The target is a DNA repair protein from Enterobacterales, and the sequence shown may be one domain of it.

Target sequence: MAFPSPARDFVAAPLSIDSLCNIYSPTVYLFRATHSSRLEAIKHGAVLVIDRALTPRDGSIIAAALNGEFQIVRYRTIPRVHLEKLDHPEQRLALTDEEIADNGAGICFGVVTHILNETAPLEQ

Starting binder, a 63-residue minibinder and the first template: SRAEERLRIFLEPLVGAIGEFAPGNVDRIQRVYERYKGQDGKTALAAMLQLRAELVREARARQ

Co-folded model of the target and the binder:
Amino acid sequence: MAFPSPARDFVAAPLSIDSLCNIYSPTVYLFRATHSSRLEAIKHGAVLVIDRALTPRDGSIIAAALNGEFQIVRYRTIPRVHLEKLDHPEQRLALTDEEIADNGAGICFGVVTHILNETAPLEQ
Amino acid sequence: SRAEERLRIFLEPLVGAIGEFAPGNVDRIQRVYERYKGQDGKTALAAMLQLRAELVREARARQ
């Protein structure tokens, strides 16, 4: 048996965005970002990978129905369940008592797991 | 109602997301959306989520 090379130690499938982001899971959805976020490094038009099977935890970025809109916000549990705008975490977005009763589950579409920015256009 | 209104907020972004996943299926996606968009939000959302699940299974079968 020959000595292992660094390349031979990698027995996993070829690196691909599709497998890294688990895009063939029935609970995973790909969205285009319609707004940017400086603090979270989300460019307009970025691909947001969202998983509906995940339960939000403190600090999760989620897609939520908030103020009549589908928005990307930060989920917080301390001192109580609330949301924050991504670029203005000082601005607490309070939930109604009904929304708090299920820890925000009714307004949450899913948890953002990956953000893919296009930094240079592919057609030049 | 508020619950109905929230479900409707998810619907159009979801239709768009399904189209991004399966651009070759735009006519099928549009037909399902048109069939269910006039029903209550829970039913419409469930139909679109089911369509997405079907498209994923079909895509996995082609791998």

Every structure and every verdict on binding below comes from computation, not from a laboratory measurement.

### Arg2 to Lys

Arg2 lies near the start of the binder's first helix. What happens when one positively charged side chain takes the place of another here?

Result: the replacement is predicted to be harmless, with binding about level with the template, which stays as it is. In the template, Arg2 forms a salt bridge with the target's Glu99. Lys2 makes no lasting contact with the target. That bridge probably contributes little, perhaps because the binder's Arg6 also pairs with Glu99.

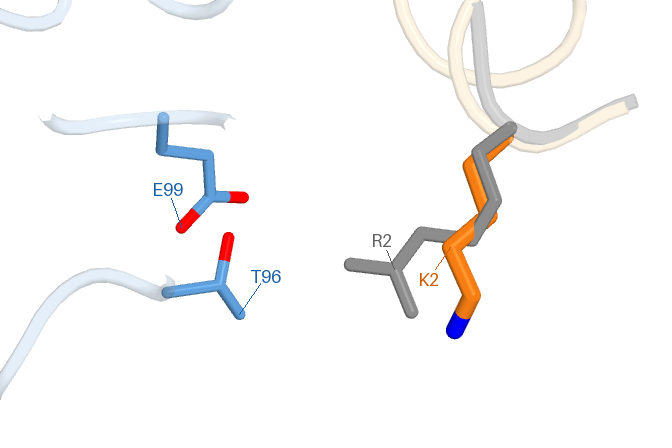
Close-up of Arg2 to Lys, with the old side chain in gray, the new one in orange and the target's Thr96 and Glu99 in blue. In every panel, a dashed line is a polar contact in that particular model; the text follows the consensus of the predictions, so the two can differ.

### Gln63 to Val

Gln63 is the last residue of the binder, in a loop after the third helix. Does it matter whether this end is polar or greasy?

Result: hardly at all; the modelled interaction is essentially unchanged, and the template is kept. Gln63 rests against the target's Tyr24, while Val63 has no steady partner. The likely reading is that a contact at the very end of the chain is worth little.

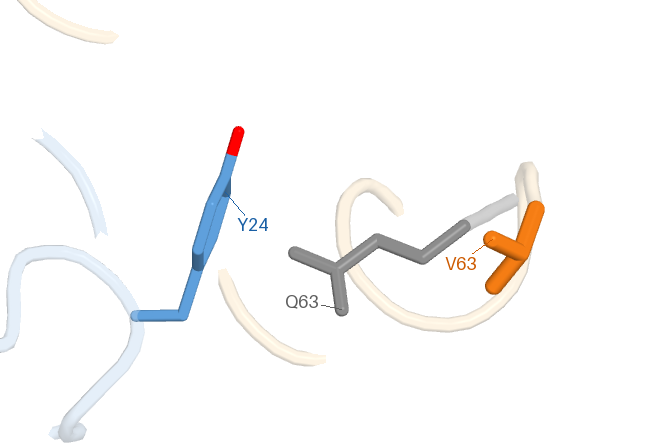
Close-up of Gln63 to Val beside the target's Tyr24.

### Arg52 to Val

Arg52 sits on the third helix, facing the target. Can a short, purely hydrophobic side chain do its job?

Result: the modelled interface deteriorates severely, and the template does not change. Arg52's side chain hydrogen-bonds to the target backbone at Ile23 and Val28 and lies against Tyr29. With Val52 the prediction no longer settles on a dependable placement of the binder, so there are no new contacts to interpret. A plausible reason is that valine's side chain cannot form hydrogen bonds.

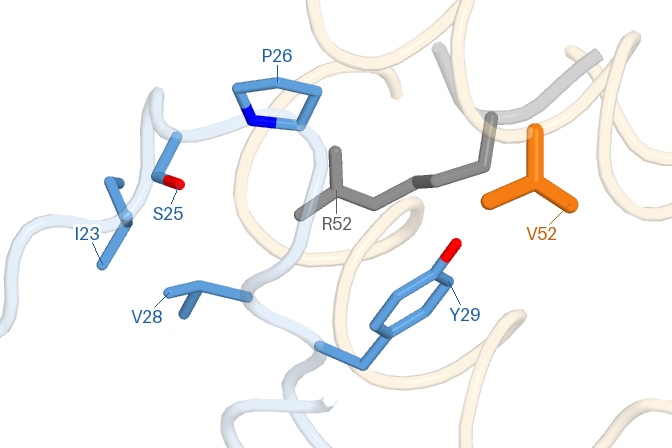
Arg52 to Val, with the variant laid onto the earlier design's pose, near the target's Ile23, Ser25, Pro26, Val28 and Tyr29.

### Leu49 to Met

Leu49 is also on the third helix, one turn before Arg52. How does a longer, more flexible hydrophobic side chain compare?

Result: this variant is predicted to bind more tightly, and it becomes the new template. The contacts do not show why. Leu49 touches the target's Tyr29 and Arg52, whereas Met49 keeps only Arg52, and the binder's Leu14 loses its contact with Phe109. On contacts alone, one might expect the opposite verdict.

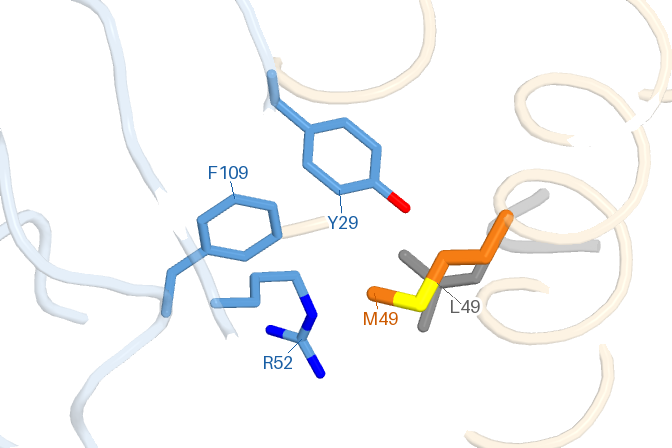
Close-up of Leu49 to Met near the target's Tyr29, Arg52 and Phe109.

### Phe10 to Tyr

Phe10, on the first helix, is surrounded by the target's Ala65, Phe70 and Phe109. What does adding a single hydroxyl group do?

Result: it is predicted to weaken binding, so the template stays. Yet the contact list grows: Tyr10 keeps all three neighbors, adds Ala64, and hydrogen-bonds to the backbone of Ala65, Ile107 and Phe109. One possible explanation is the cost of placing a polar group in a largely hydrophobic pocket, which the contacts themselves cannot confirm.

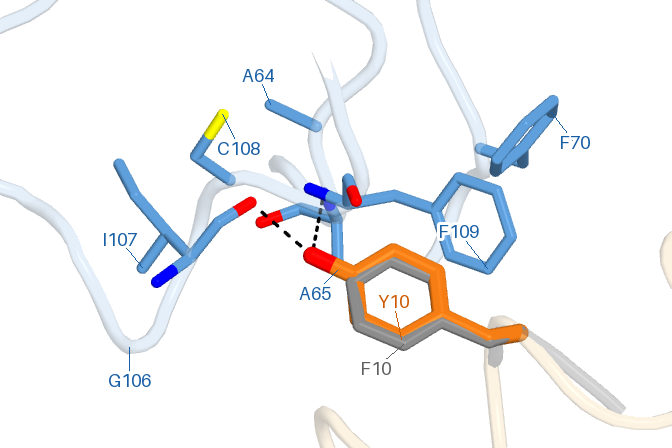
Close-up of Phe10 to Tyr among the target's Ala64, Ala65, Phe70, Gly106, Ile107, Cys108 and Phe109.

### Arg60 to Lys

Arg60 lies near the end of the third helix, against the target's Tyr24. Is another long, positive side chain an adequate stand-in?

Result: yes, as far as the model can tell; predicted binding is about the same, and the template is retained. Both Arg60 and Lys60 lie against Tyr24. The shared length and positive charge probably account for the tie.

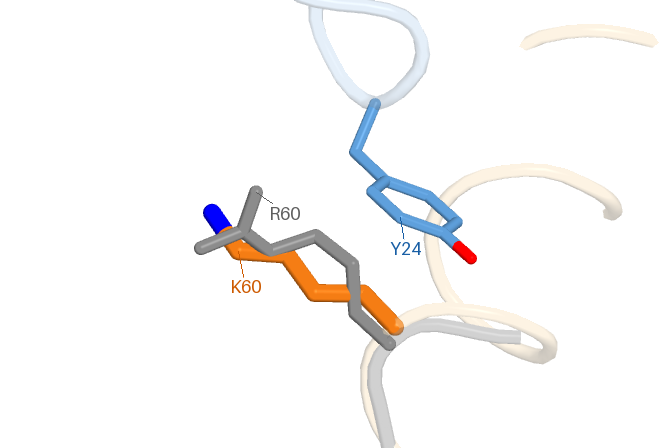
Close-up of Arg60 to Lys beside the target's Tyr24.

### Leu14 to Glu

Leu14 is in the middle of the first helix, on the face turned toward the target. Will this spot accept a negative charge?

Result: the replacement is predicted to be very harmful, and the template stands. Leu14 packs against the target's Tyr29. For Glu14, the model gives no trustworthy placement and therefore no contacts to read. Charge is probably a poor match for a position that had been making a hydrophobic contact.

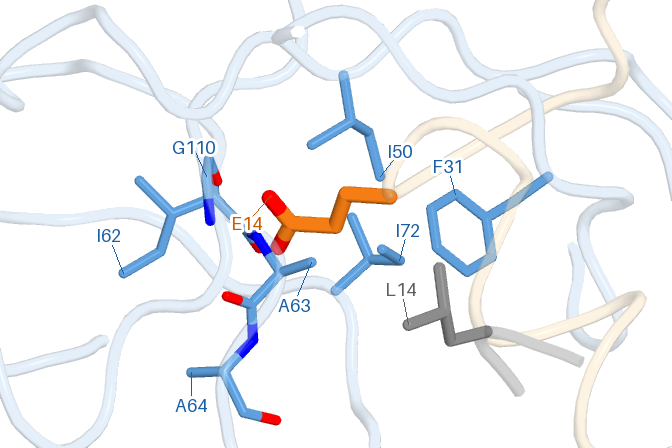
Leu14 to Glu, with the variant laid onto the earlier design's pose, near the target's Phe31, Ile50, Ile62, Ala63, Ala64, Ile72 and Gly110.

### Ala22 to Tyr

Ala22 is in the loop just after the first helix and has no steady contact with the target. What can a large aromatic side chain add here?

Result: a great deal, by prediction: the modelled interaction gets much stronger, and this variant becomes the template. Tyr22 itself only grazes the target's Ile23. The larger change is next door, where the binder's Phe21 now packs against Leu30, Phe31 and Val47. Arg52, meanwhile, loses its hydrogen bond to the backbone of Ile23. The benefit may therefore come mostly through Phe21.

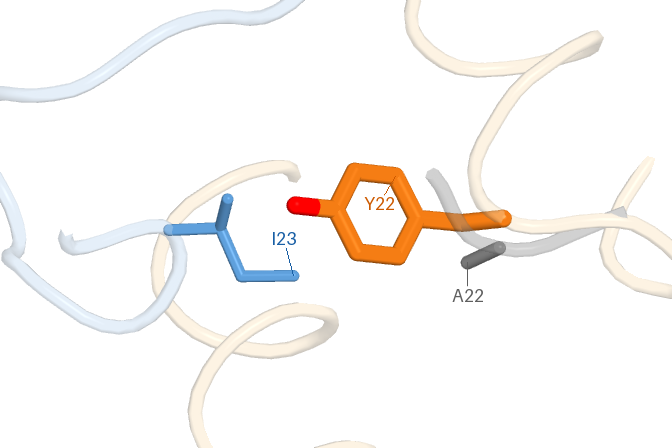
Close-up of Ala22 to Tyr near the target's Ile23.

### Ile9 to Lys

Ile9, on the first helix, nestles among the target's Ala65, Gly68, Glu69 and Phe70. With Glu69 nearby, could a positive charge pay off?

Result: no; the variant is predicted to bind far more weakly, and the template is unchanged. Lys9 keeps only Gly68 and forms no salt bridge with Glu69. Elsewhere, Arg6 loses Ala65 and Met49 loses Phe109. The lost hydrophobic packing is the likeliest cause.

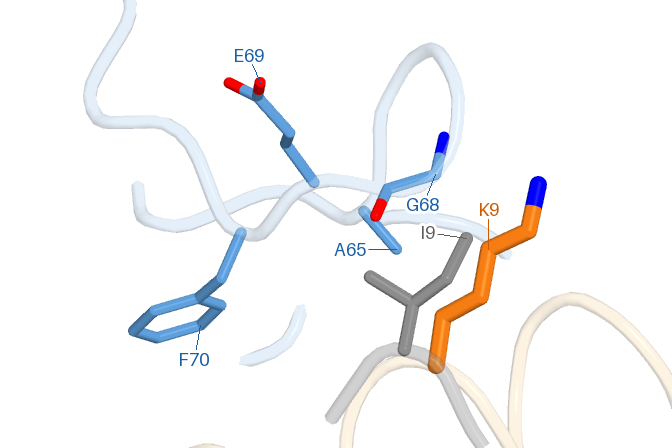
Close-up of Ile9 to Lys near the target's Ala65, Gly68, Glu69 and Phe70.

### Arg52 to Tyr

In the current template, Arg52 hydrogen-bonds to the backbone of the target's Pro26 and Val28 and packs on Tyr29. Valine fared badly here; what about tyrosine, which is large and aromatic but can also hydrogen-bond?

Result: predicted binding stays level with the template, which is not replaced. Tyr52 still packs on Tyr29 but trades the two old hydrogen bonds for one to the backbone of Leu30. Phe10 gains Ala64, while Met49 loses Phe109. Keeping some hydrogen bonding may be what separates tyrosine from valine.

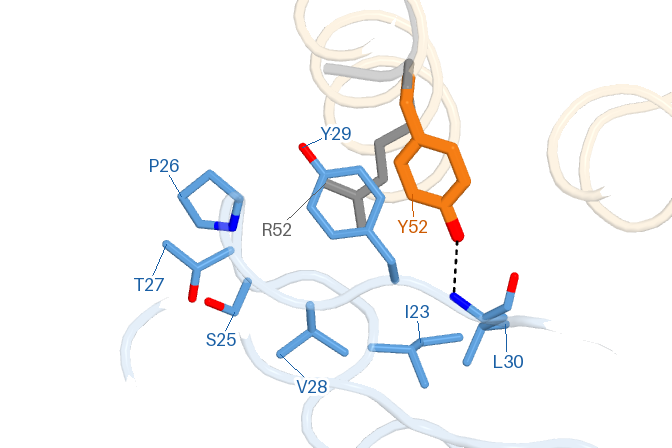
Close-up of Arg52 to Tyr near the target's Ile23, Ser25, Pro26, Thr27, Val28, Tyr29 and Leu30.

### Arg52 to His

The same position again, now with a smaller ring that can also hydrogen-bond. Does histidine compare differently with arginine?

Result: the modelled interface improves, and His52 enters the template. It keeps the hydrogen bonds to the backbone of Pro26 and Val28 and the packing on Tyr29, and adds packing on Pro26. Leu14 gains Phe109 and Ala59 gains Tyr24, although Met49 loses both Tyr29 and Phe109. Combining polar and ring contacts in one side chain may be the advantage.

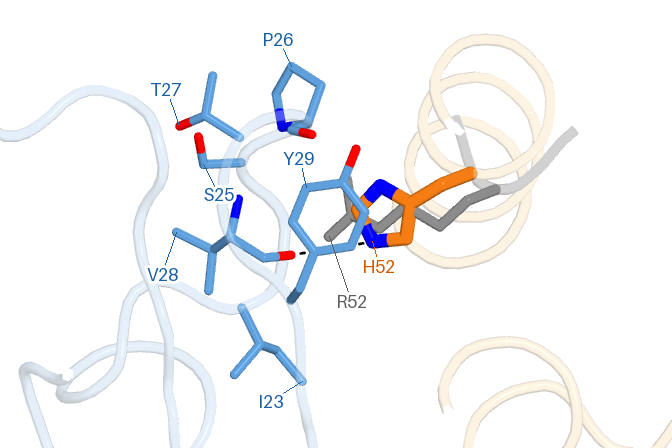
Close-up of Arg52 to His near the target's Ile23, Ser25, Pro26, Thr27, Val28 and Tyr29.

### Arg60 to Tyr

Lysine matches arginine at position 60. Would an aromatic ring facing the target's Tyr24 do better?

Result: this replacement is predicted to weaken binding greatly, and the template remains. Tyr60 does touch both Ile23 and Tyr24, one residue more than Arg60. But Ala59 and Gln63 lose Tyr24, and Arg6 loses Ala65. The bulky ring may disturb its neighbors more than its own contacts repay.

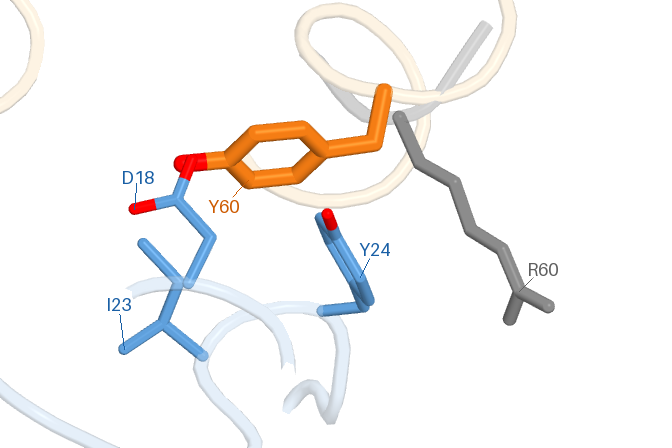
Close-up of Arg60 to Tyr near the target's Asp18, Ile23 and Tyr24.

### Glu20 to Leu

Glu20, late in the first helix, forms a salt bridge with the target's Arg32. Can hydrophobic packing replace that charge?

Result: not fully; the modelled interaction gets weaker, and the template is kept. Leu20 still lies against Arg32 and gains Phe31, but the salt bridge is gone. Losing the opposite charge beside Arg32 probably outweighs the extra packing.

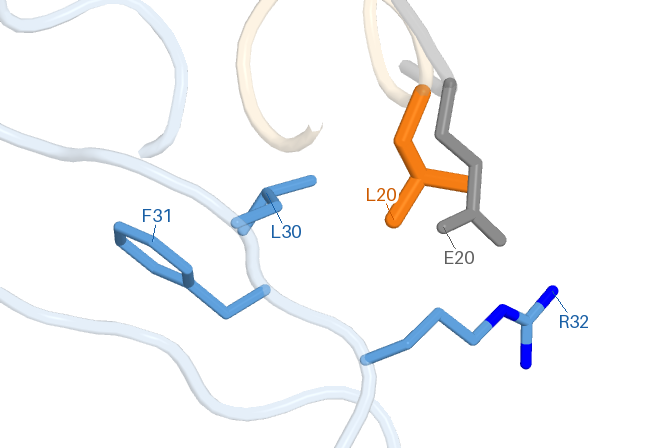
Close-up of Glu20 to Leu near the target's Leu30, Phe31 and Arg32.

### Pro13 to Ala with Ile18 to Leu

Two replacements arrive together on the first helix. Pro13 touches the target's Phe70, while Ile18 has no steady contact with the target. What does the pair do?

Result: together they are predicted to strengthen binding, and both pass into the template. Ala13 keeps Phe70, and Leu18, like Ile18, touches nothing steadily. Met49 regains Tyr29 as Leu14 loses Phe109. These contacts do not explain the gain, and with no variant carrying just one of the changes, the credit cannot be divided.

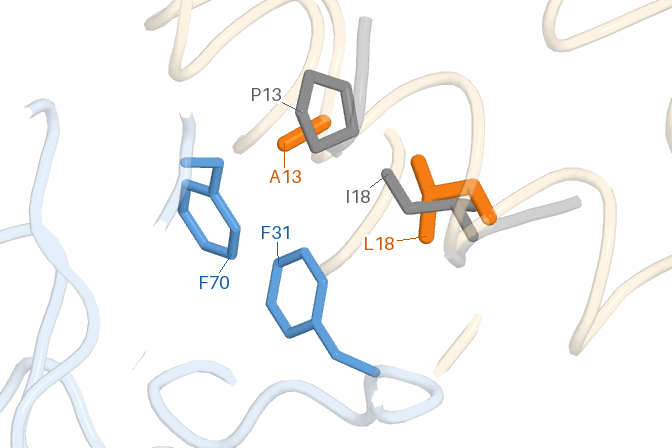
Close-up of Pro13 to Ala with Ile18 to Leu, near the target's Phe31 and Phe70.

### Arg60 to Lys, on the current template

The template has changed since this replacement was first examined. Does the earlier answer carry over?

Result: it does; the variant is again predicted to be neutral, and Arg60 stays in the template. Either side chain packs on the target's Tyr24, which fits the idea that a long, positive residue is enough here.

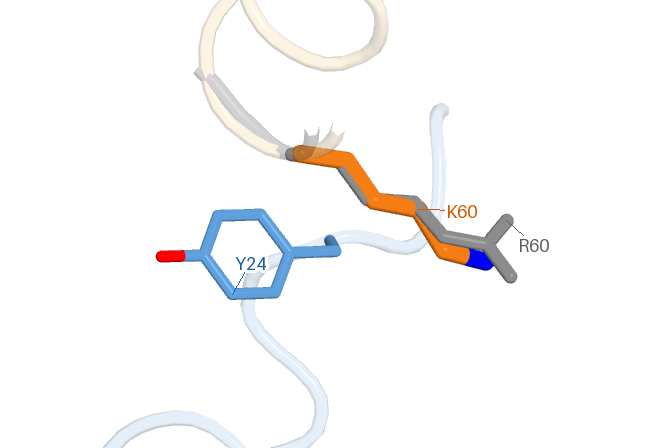
Close-up of Arg60 to Lys beside the target's Tyr24, in the later template.

### Met49 to Gln

Met49 packs on the target's Tyr29 and Arg52. What if a polar side chain of similar length takes over?

Result: the modelled interaction holds steady, neither clearly better nor worse, and Met49 stays. Gln49 makes only light contact with the same two residues. Similar length may be enough to offset the weaker packing.

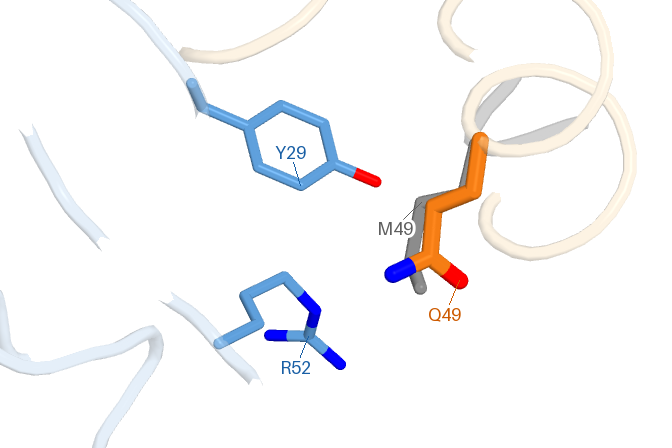
Close-up of Met49 to Gln near the target's Tyr29 and Arg52.

### What this target wants from a binder

The last template is the best design overall, and it is predicted to bind far more tightly than the starting binder. It carries Ala13, Leu18, Tyr22, Met49 and His52.

Final binder: SRAEERLRIFLEALVGALGEFYPGNVDRIQRVYERYKGQDGKTALAAMMQLHAELVREARARQ

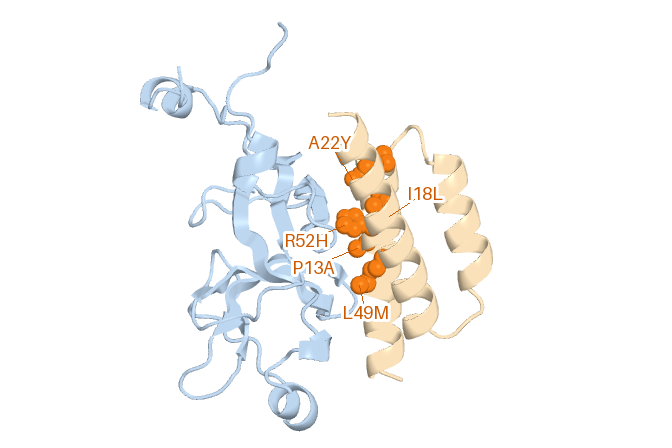
The whole final complex, with the target in pale blue, the binder in pale orange, and the side chains that differ from the start shown as orange spheres.

The predictions favor a hydrophobic first helix against this target. Ile9 and Leu14 should stay hydrophobic, since a charge at either is predicted to be very costly. Phe10 is preferred to tyrosine among Ala65, Phe70 and Phe109. Near the helix's end, Glu20 suits the target's Arg32 better than leucine does. Tyr22 is favored over alanine, perhaps because it accompanies better packing by Phe21.

On the third helix, position 52 calls for a side chain that can hydrogen-bond to the target's backbone: histidine is favored, arginine and tyrosine are workable, and valine is one to avoid. Position 60 accepts arginine or lysine beside Tyr24, but not tyrosine. At position 49, methionine is favored over leucine, with glutamine about equal to methionine, for reasons the contacts leave open.

Ala13 and Leu18 are favored only as a pair. Positions 2 and 63 look tolerant of the single replacement modelled at each, so they offer little leverage. Finally, a longer contact list is no guarantee: Tyr10 and Tyr60 both gain contacts of their own, yet both are predicted to weaken binding.